# Mutating a helical minibinder against a DUF4440 protein

Our target is a DUF4440 domain-containing protein from Actinomycetes.

Target sequence: MTDRDYTLVTDIEKHQEAFGIAFNSGDAAAVNAMYTEDAVGVWEPGNPLRGQPRRDYLVEFLKVRKPSVEAVVRQQLVVGRTAQLVVEWQMDLLDENGEPESLEGVAIDVLHQGEDGYWRYVVDNPFGVSGPWAAEDTEDTGDTGDTDRT

Starting binder: SRERRIERLIDRIKDLRFDARRITNKIQFLKRILKDVKDELKELKNDKDNKEERKKKKKLKKKIIALIAEQAEELIAVLKKLEKVIKKLQKALA

Every structure here is computed, and the effect of each mutation is inferred from those predictions rather than measured.

## S1→Y/I33→W/K63→H

We begin with three mutations in the binder. S1 sits in a loop, with no lasting hold on the target. I33, on the first helix, rests against target K66 and L94, and K63, on the second, forms a salt bridge with target E99.

Predicted affinity falls sharply, and the variant cannot be placed reliably on the target. Tryptophan may be too bulky for the isoleucine's space, and histidine is a poor substitute in a salt bridge, but we cannot separate these effects. The starting design remains our template, the best so far.

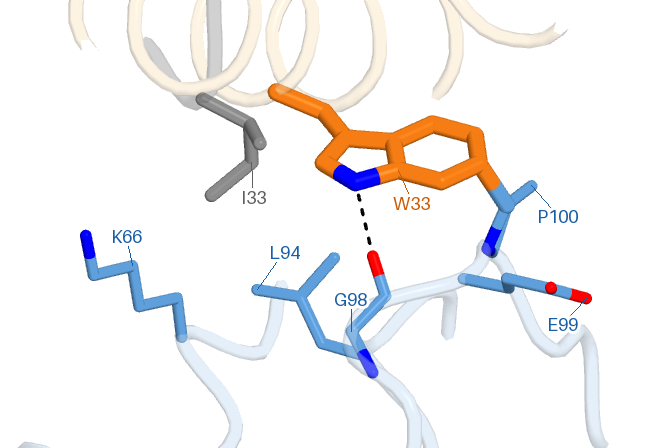
I33→W beside target K66, L94, E99 and P100, with the old side chain gray, the new one orange and target residues blue. Throughout, dashed lines are the polar contacts of just the one model drawn; some don't hold up in repeat predictions, and the text doesn't count them.

## I33→N/L60→K/A72→L

Now the binder's I33, next to target K66 and L94, becomes small and polar. On the second helix, L60 only grazes target G98, E99 and P100, while A72 makes no regular contact.

This variant is predicted to bind far worse, and its position is uncertain. One plausible cause is that asparagine offers little nonpolar surface to target L94, though the other mutations may contribute.

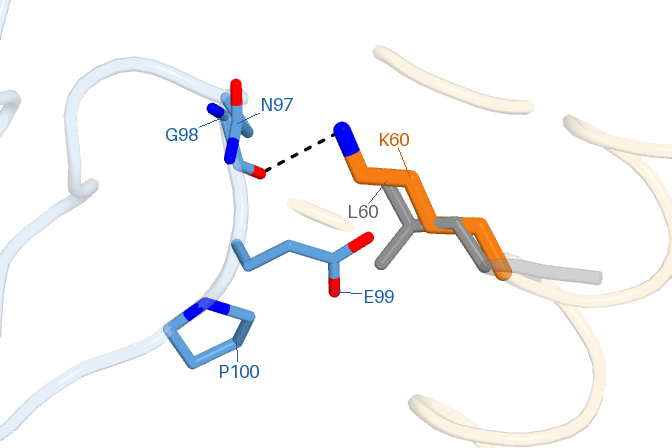
L60→K near target N97, G98, E99 and P100.

## K31→T

Here is a single mutation on the binder's first helix, where K31 has no consistent partner on the target.

Predicted affinity is lower. Threonine finds no partner either, so the contacts do not explain the loss. Its branched side chain is less suited to a helix, which might matter. We keep lysine.

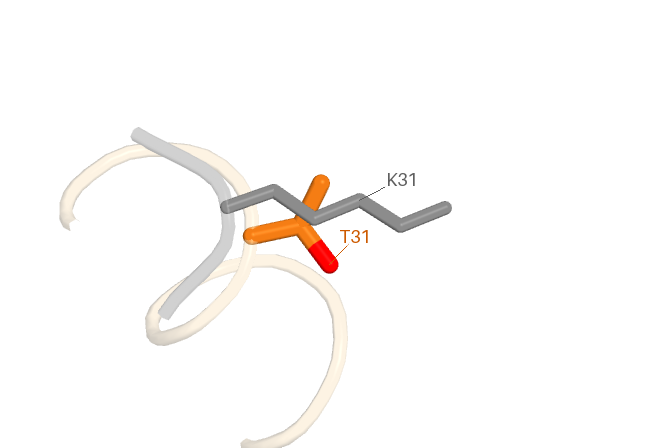
K31→T, with no target residue close enough to be drawn.

## R5→K/N25→H

Both positions lie on the binder's first helix. R5 does not engage the target, while N25 makes a hydrogen bond to target E70, on a strand.

Predicted affinity is essentially unchanged. H25 keeps the hydrogen bond and also leans against that glutamate, and K5 stays out of the interface. Histidine seems able to do the asparagine's job, but the template stays as it is.

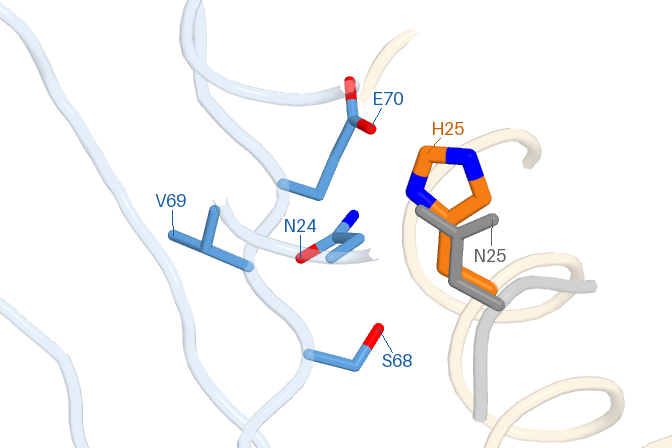
N25→H among target N24, S68, V69 and E70.

## N25→Y/F29→Y/D36→E

These mutations run along one face of the first helix. Binder N25 bonds to target E70, F29 lies across target S68, D92, L93 and P100, and D36 pairs with K66 in a target loop.

We get a predicted gain, and the binder shifts its pose. Y25 rests against target E70 without the hydrogen bond. Y29 gives up target P100 but bonds to the backbone of K66, and the longer E36 keeps the salt bridge.

Elsewhere, binder R22 replaces K26 as the salt-bridge partner of target D92, binder L67 reaches target P100, and binder F18 leaves target E70. With so much moving, no single mutation earns the credit. All three go into the new template.

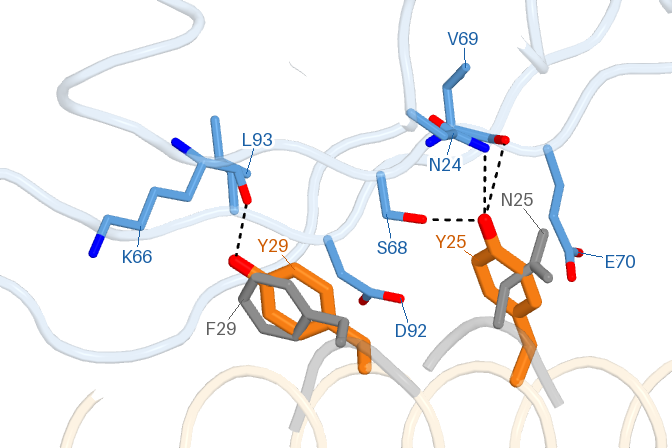
F29→Y and N25→Y with target K66, S68, E70, D92 and L93.

## I33→R/L67→K

In this template, binder I33 touches target L94, and binder L67, on the second helix, touches target P100. Both become positively charged.

The predicted loss is large, with no dependable binding position. Leucine and proline offer a charge nothing to pair with, and R33 would also sit near the positive target K66. Either mismatch could be responsible.

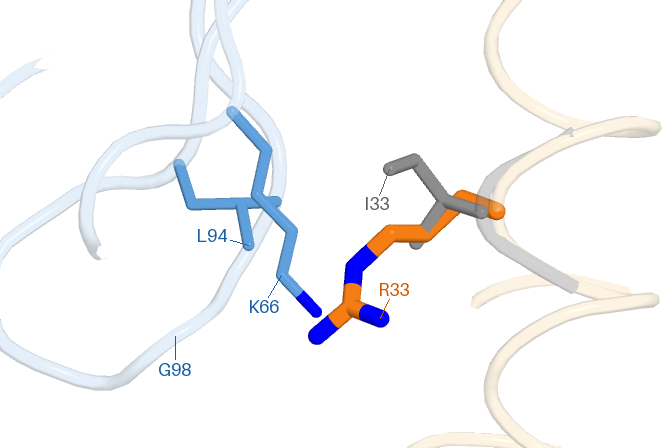
I33→R near target K66, L94 and G98, with the variant overlaid on the template's pose.

## Y29→F/L67→K

Next we remove the hydroxyl from binder Y29, which bonds to the backbone of target K66 while its ring covers S68, D92 and L93. Binder L67, against target P100, again becomes lysine.

The variant is predicted to bind worse. F29 keeps the ring contacts and adds target P100, but loses the hydrogen bond. K67 drifts out of contact. Losing the leucine's nonpolar contact is a possible cause, though this pair does not isolate it. The template keeps Y29 and L67.

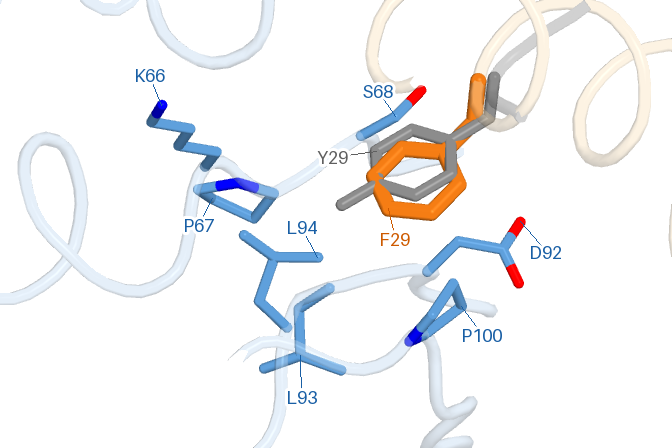
Y29→F with target K66, S68, D92, L93 and P100.

## R22→K/I33→R/L60→K

Binder R22, on the first helix, lies along target Q90 and forms a salt bridge with target D92. Binder I33 meets target L94, and binder L60 meets target E99.

Predicted affinity is much lower, and no clear pose emerges. Lysine preserves the charge at 22, whereas the other two mutations put charges in place of nonpolar groups. I33→R, appearing in another large loss, is a natural suspect.

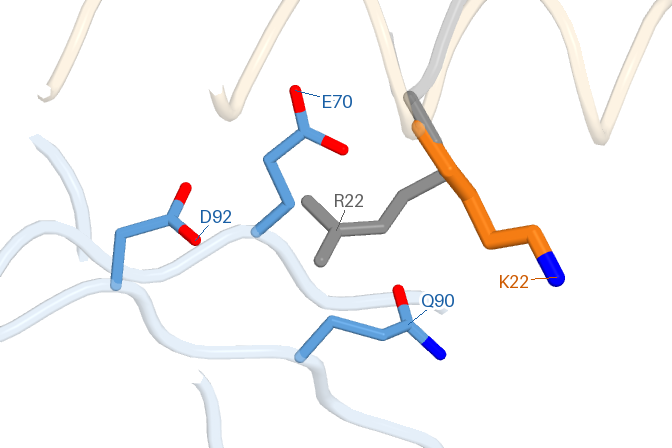
R22→K near target E70, Q90 and D92, with the variant superimposed on the template's pose.

## R22→K/I33→R

This variant leaves binder L60 alone. It changes only R22, the partner of target Q90 and D92, and I33, the partner of target L94.

Again predicted affinity falls steeply and the placement is unreliable. So the loss does not require L60→K. Arginine at 33 remains the likelier cause, although it has not been tested alone.

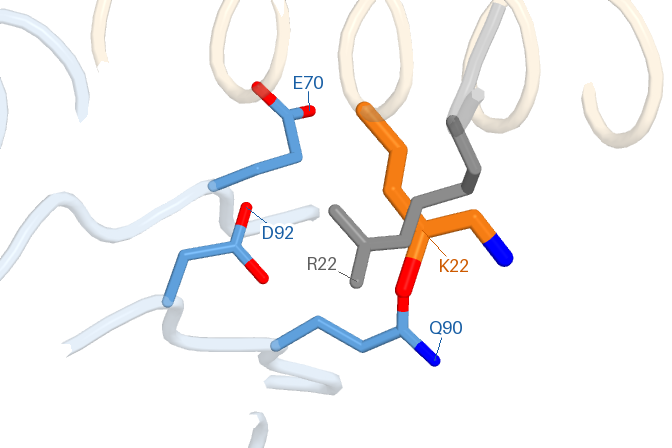
R22→K alongside target E70, Q90 and D92.

## Y29→L/E36→R/L67→F

Two of these binder residues hold target K66: Y29 bonds to its backbone, besides covering S68, D92 and L93, and E36 pairs with its charge. The third, L67, sits against target P100.

The result is a heavy predicted loss, without a settled pose. Reversing the charge at 36 probably turns attraction into repulsion. Removing the ring at 29 and crowding position 67 could add to the damage.

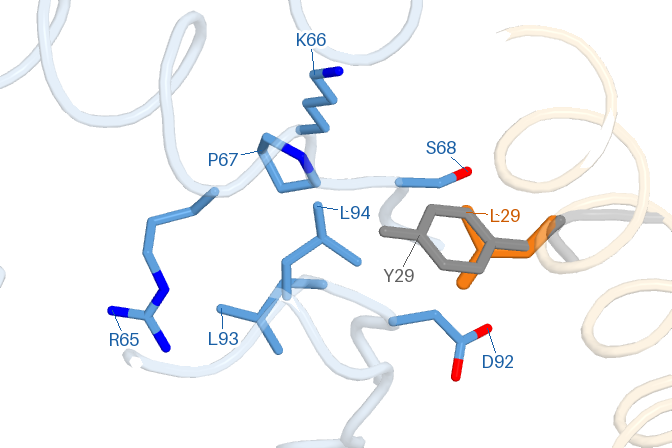
Y29→L near target K66, S68, D92 and L93, with the variant overlaid on the template's pose.

## R22→E/R32→W

Consider two arginines on the binder's first helix. R22 contacts target Q90 and D92, while R32 just brushes target P67 and S68.

This pair is predicted to bind much worse, and we have no trustworthy contacts to inspect. Glutamate at 22 would face the acidic target E70 and D92, so repulsion is a reasonable inference. A rigid tryptophan may also fit poorly beside the target's loop.

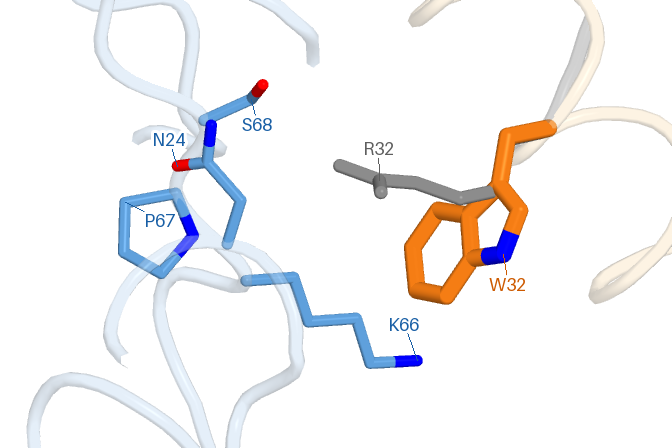
R32→W near target N24, K66, P67 and S68, with the variant placed in the template's pose.

## Y25→L/R32→Y/L60→H

In the template, binder Y25 rests on target E70, R32 skims target P67 and S68, and L60 touches target E99.

Predicted affinity is far lower, and the binding position is unresolved. Leucine lacks the polar group that asparagine, histidine and tyrosine all offer near target E70. That may matter, as may another ring at 32, but the blame cannot be assigned.

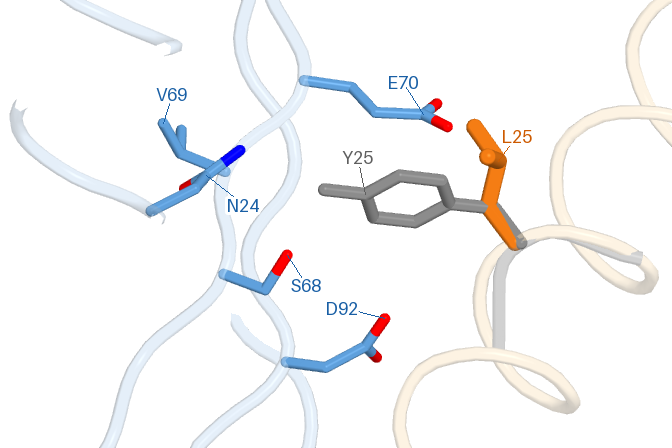
Y25→L near target S68, V69, E70 and D92, with the variant superimposed on the template's pose.

## R22→N/Y25→E/I64→V

Binder R22 supplies a positive charge to target D92 and contacts Q90, and binder Y25 lies against target E70. On the second helix, I64 touches target P100.

We see a large predicted loss and no convincing pose. The first two mutations remove a positive charge and add a negative one opposite acidic strands, which is probably unfavorable. The shorter valine may also reach the proline less well.

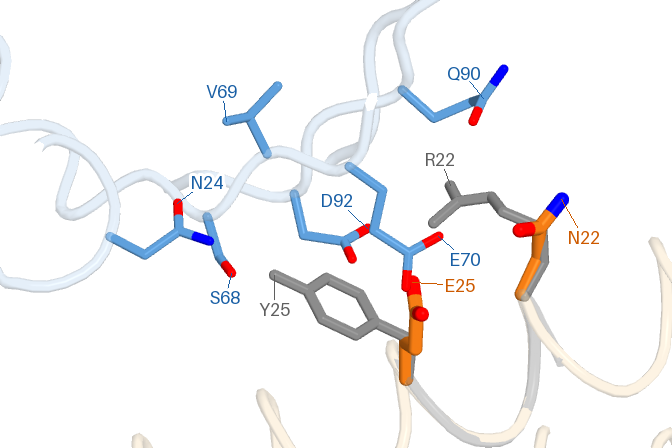
R22→N and Y25→E near target S68, E70, Q90 and D92, with the variant overlaid on the template's pose.

## R22→K/Y25→N

We stay with binder R22, against target Q90 and D92, and Y25, against target E70. One becomes lysine and the other returns to its starting asparagine.

Predicted affinity rises. K22 keeps target Q90 but drops the salt bridge, and N25 still touches target E70. Further along the helix, binder D15 gains a salt bridge with target R74, and binder F18 settles onto target E70 and A71. Binder L67 loses target P100.

Perhaps the smaller side chains let this stretch of helix seat better. Lysine is evidently acceptable here, which strengthens the case against I33→R. We carry both mutations forward.

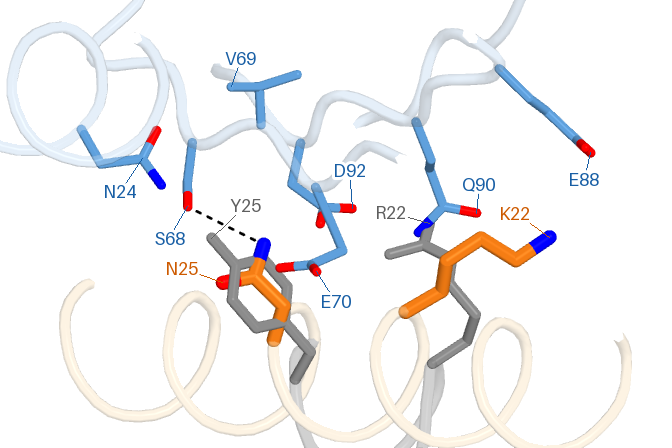
R22→K and Y25→N with target S68, E70, E88, Q90 and D92.

## Y29→F

Now we remove the hydroxyl from binder Y29 with no other change. It bonds to the backbone of target K66, and the ring lies over target S68, D92 and L93.

Predicted affinity is higher. F29 loses the hydrogen bond but extends its contacts to target P100, and binder K26 recovers its salt bridge with target D92. In this setting, the ring's fit appears to be worth more than the bond.

That casts suspicion on L67→K in the earlier pairing, although positions 22 and 25 were different then. F29 joins the template.

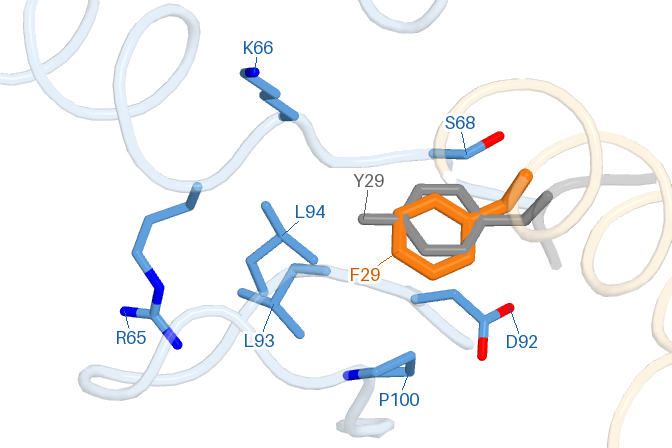
Y29→F among target K66, S68, D92, L93, L94 and P100.

## K22→F/R32→Q/L67→A

In the current template, binder K22 lies against target E70 and Q90, R32 bonds to the backbone of target K66, and L67 is back against target P100.

The variant is predicted to bind far worse and cannot be positioned with any certainty. Phenylalanine removes a positive charge from an acidic neighborhood, glutamine may not reach the backbone, and alanine offers the proline little surface. Any of these could contribute, and the template stands.

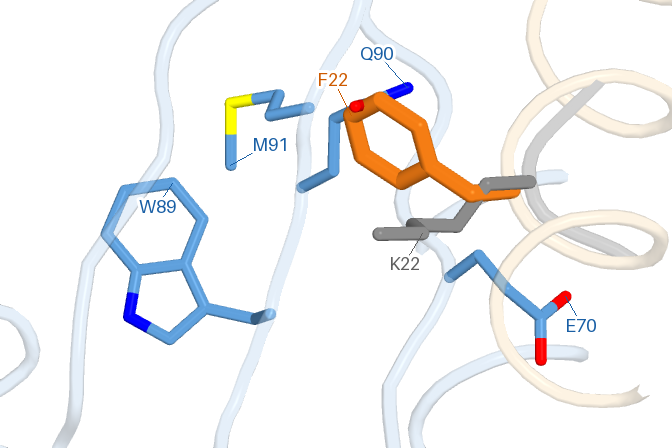
K22→F near target E70, W89, Q90 and M91, with the variant placed in the template's pose.

## What this target wants

The best design overall is the template reached with Y29→F alone: SRERRIERLIDRIKDLRFDARKITNKIQFLKRILKEVKDELKELKNDKDNKEERKKKKKLKKKIIALIAEQAEELIAVLKKLEKVIKKLQKALA

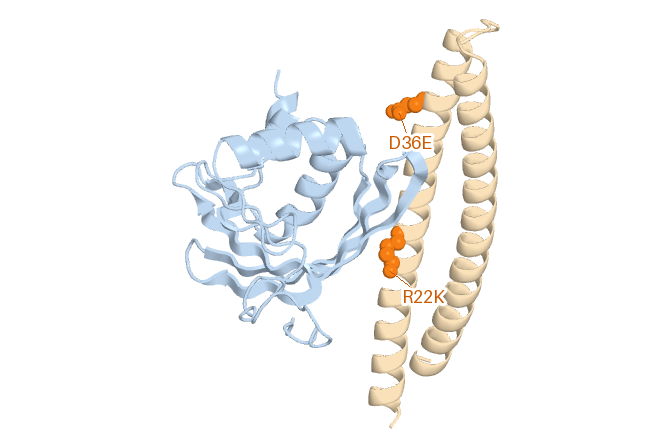
The final complex, with the target pale blue, the binder pale orange and side chains that differ from the start shown as orange spheres.

Its interface is confidently modelled, and its predicted affinity is much higher than that of the start. Yet positions 25 and 29 have come full circle, leaving only R22→K/D36→E, neither of which was tested alone.

The predictions favor a first helix that lays nonpolar side chains across the target's strands. Binder F18 covers target E70, A71, V72 and E88, and F29 covers target S68, D92, L93 and P100. Binder L30 meets target P100, and I33 meets target K66 and L94. Every variant that replaces I33 shows a large predicted loss, though always alongside other mutations.

Around these, the predictions favor complementary charges. Binder R21, K22 and K26 face the region of target E70, Q90 and D92, while binder D15 and E36 pair with target R74 and K66. Position 25 suits an uncharged hydrogen-bonding residue, here an asparagine bonded to target S68, and binder R32 holds the backbone of target K66. From the second helix, L60 and K63 meet target E99, and L67 meets target P100. Positions 15, 18, 21, 26 and 30 were never mutated, so their roles rest on modelled contacts alone.

The variants with predicted losses suggest what to avoid in the binder: acids at 22 or 25, a positive charge at 36, rings at 32, polar or oversized residues at 33, and giving up the ring at 29 or the leucine at 67. Those warnings come from combined mutations. The loss with K31→T alone adds that even a position outside the interface can matter to the prediction.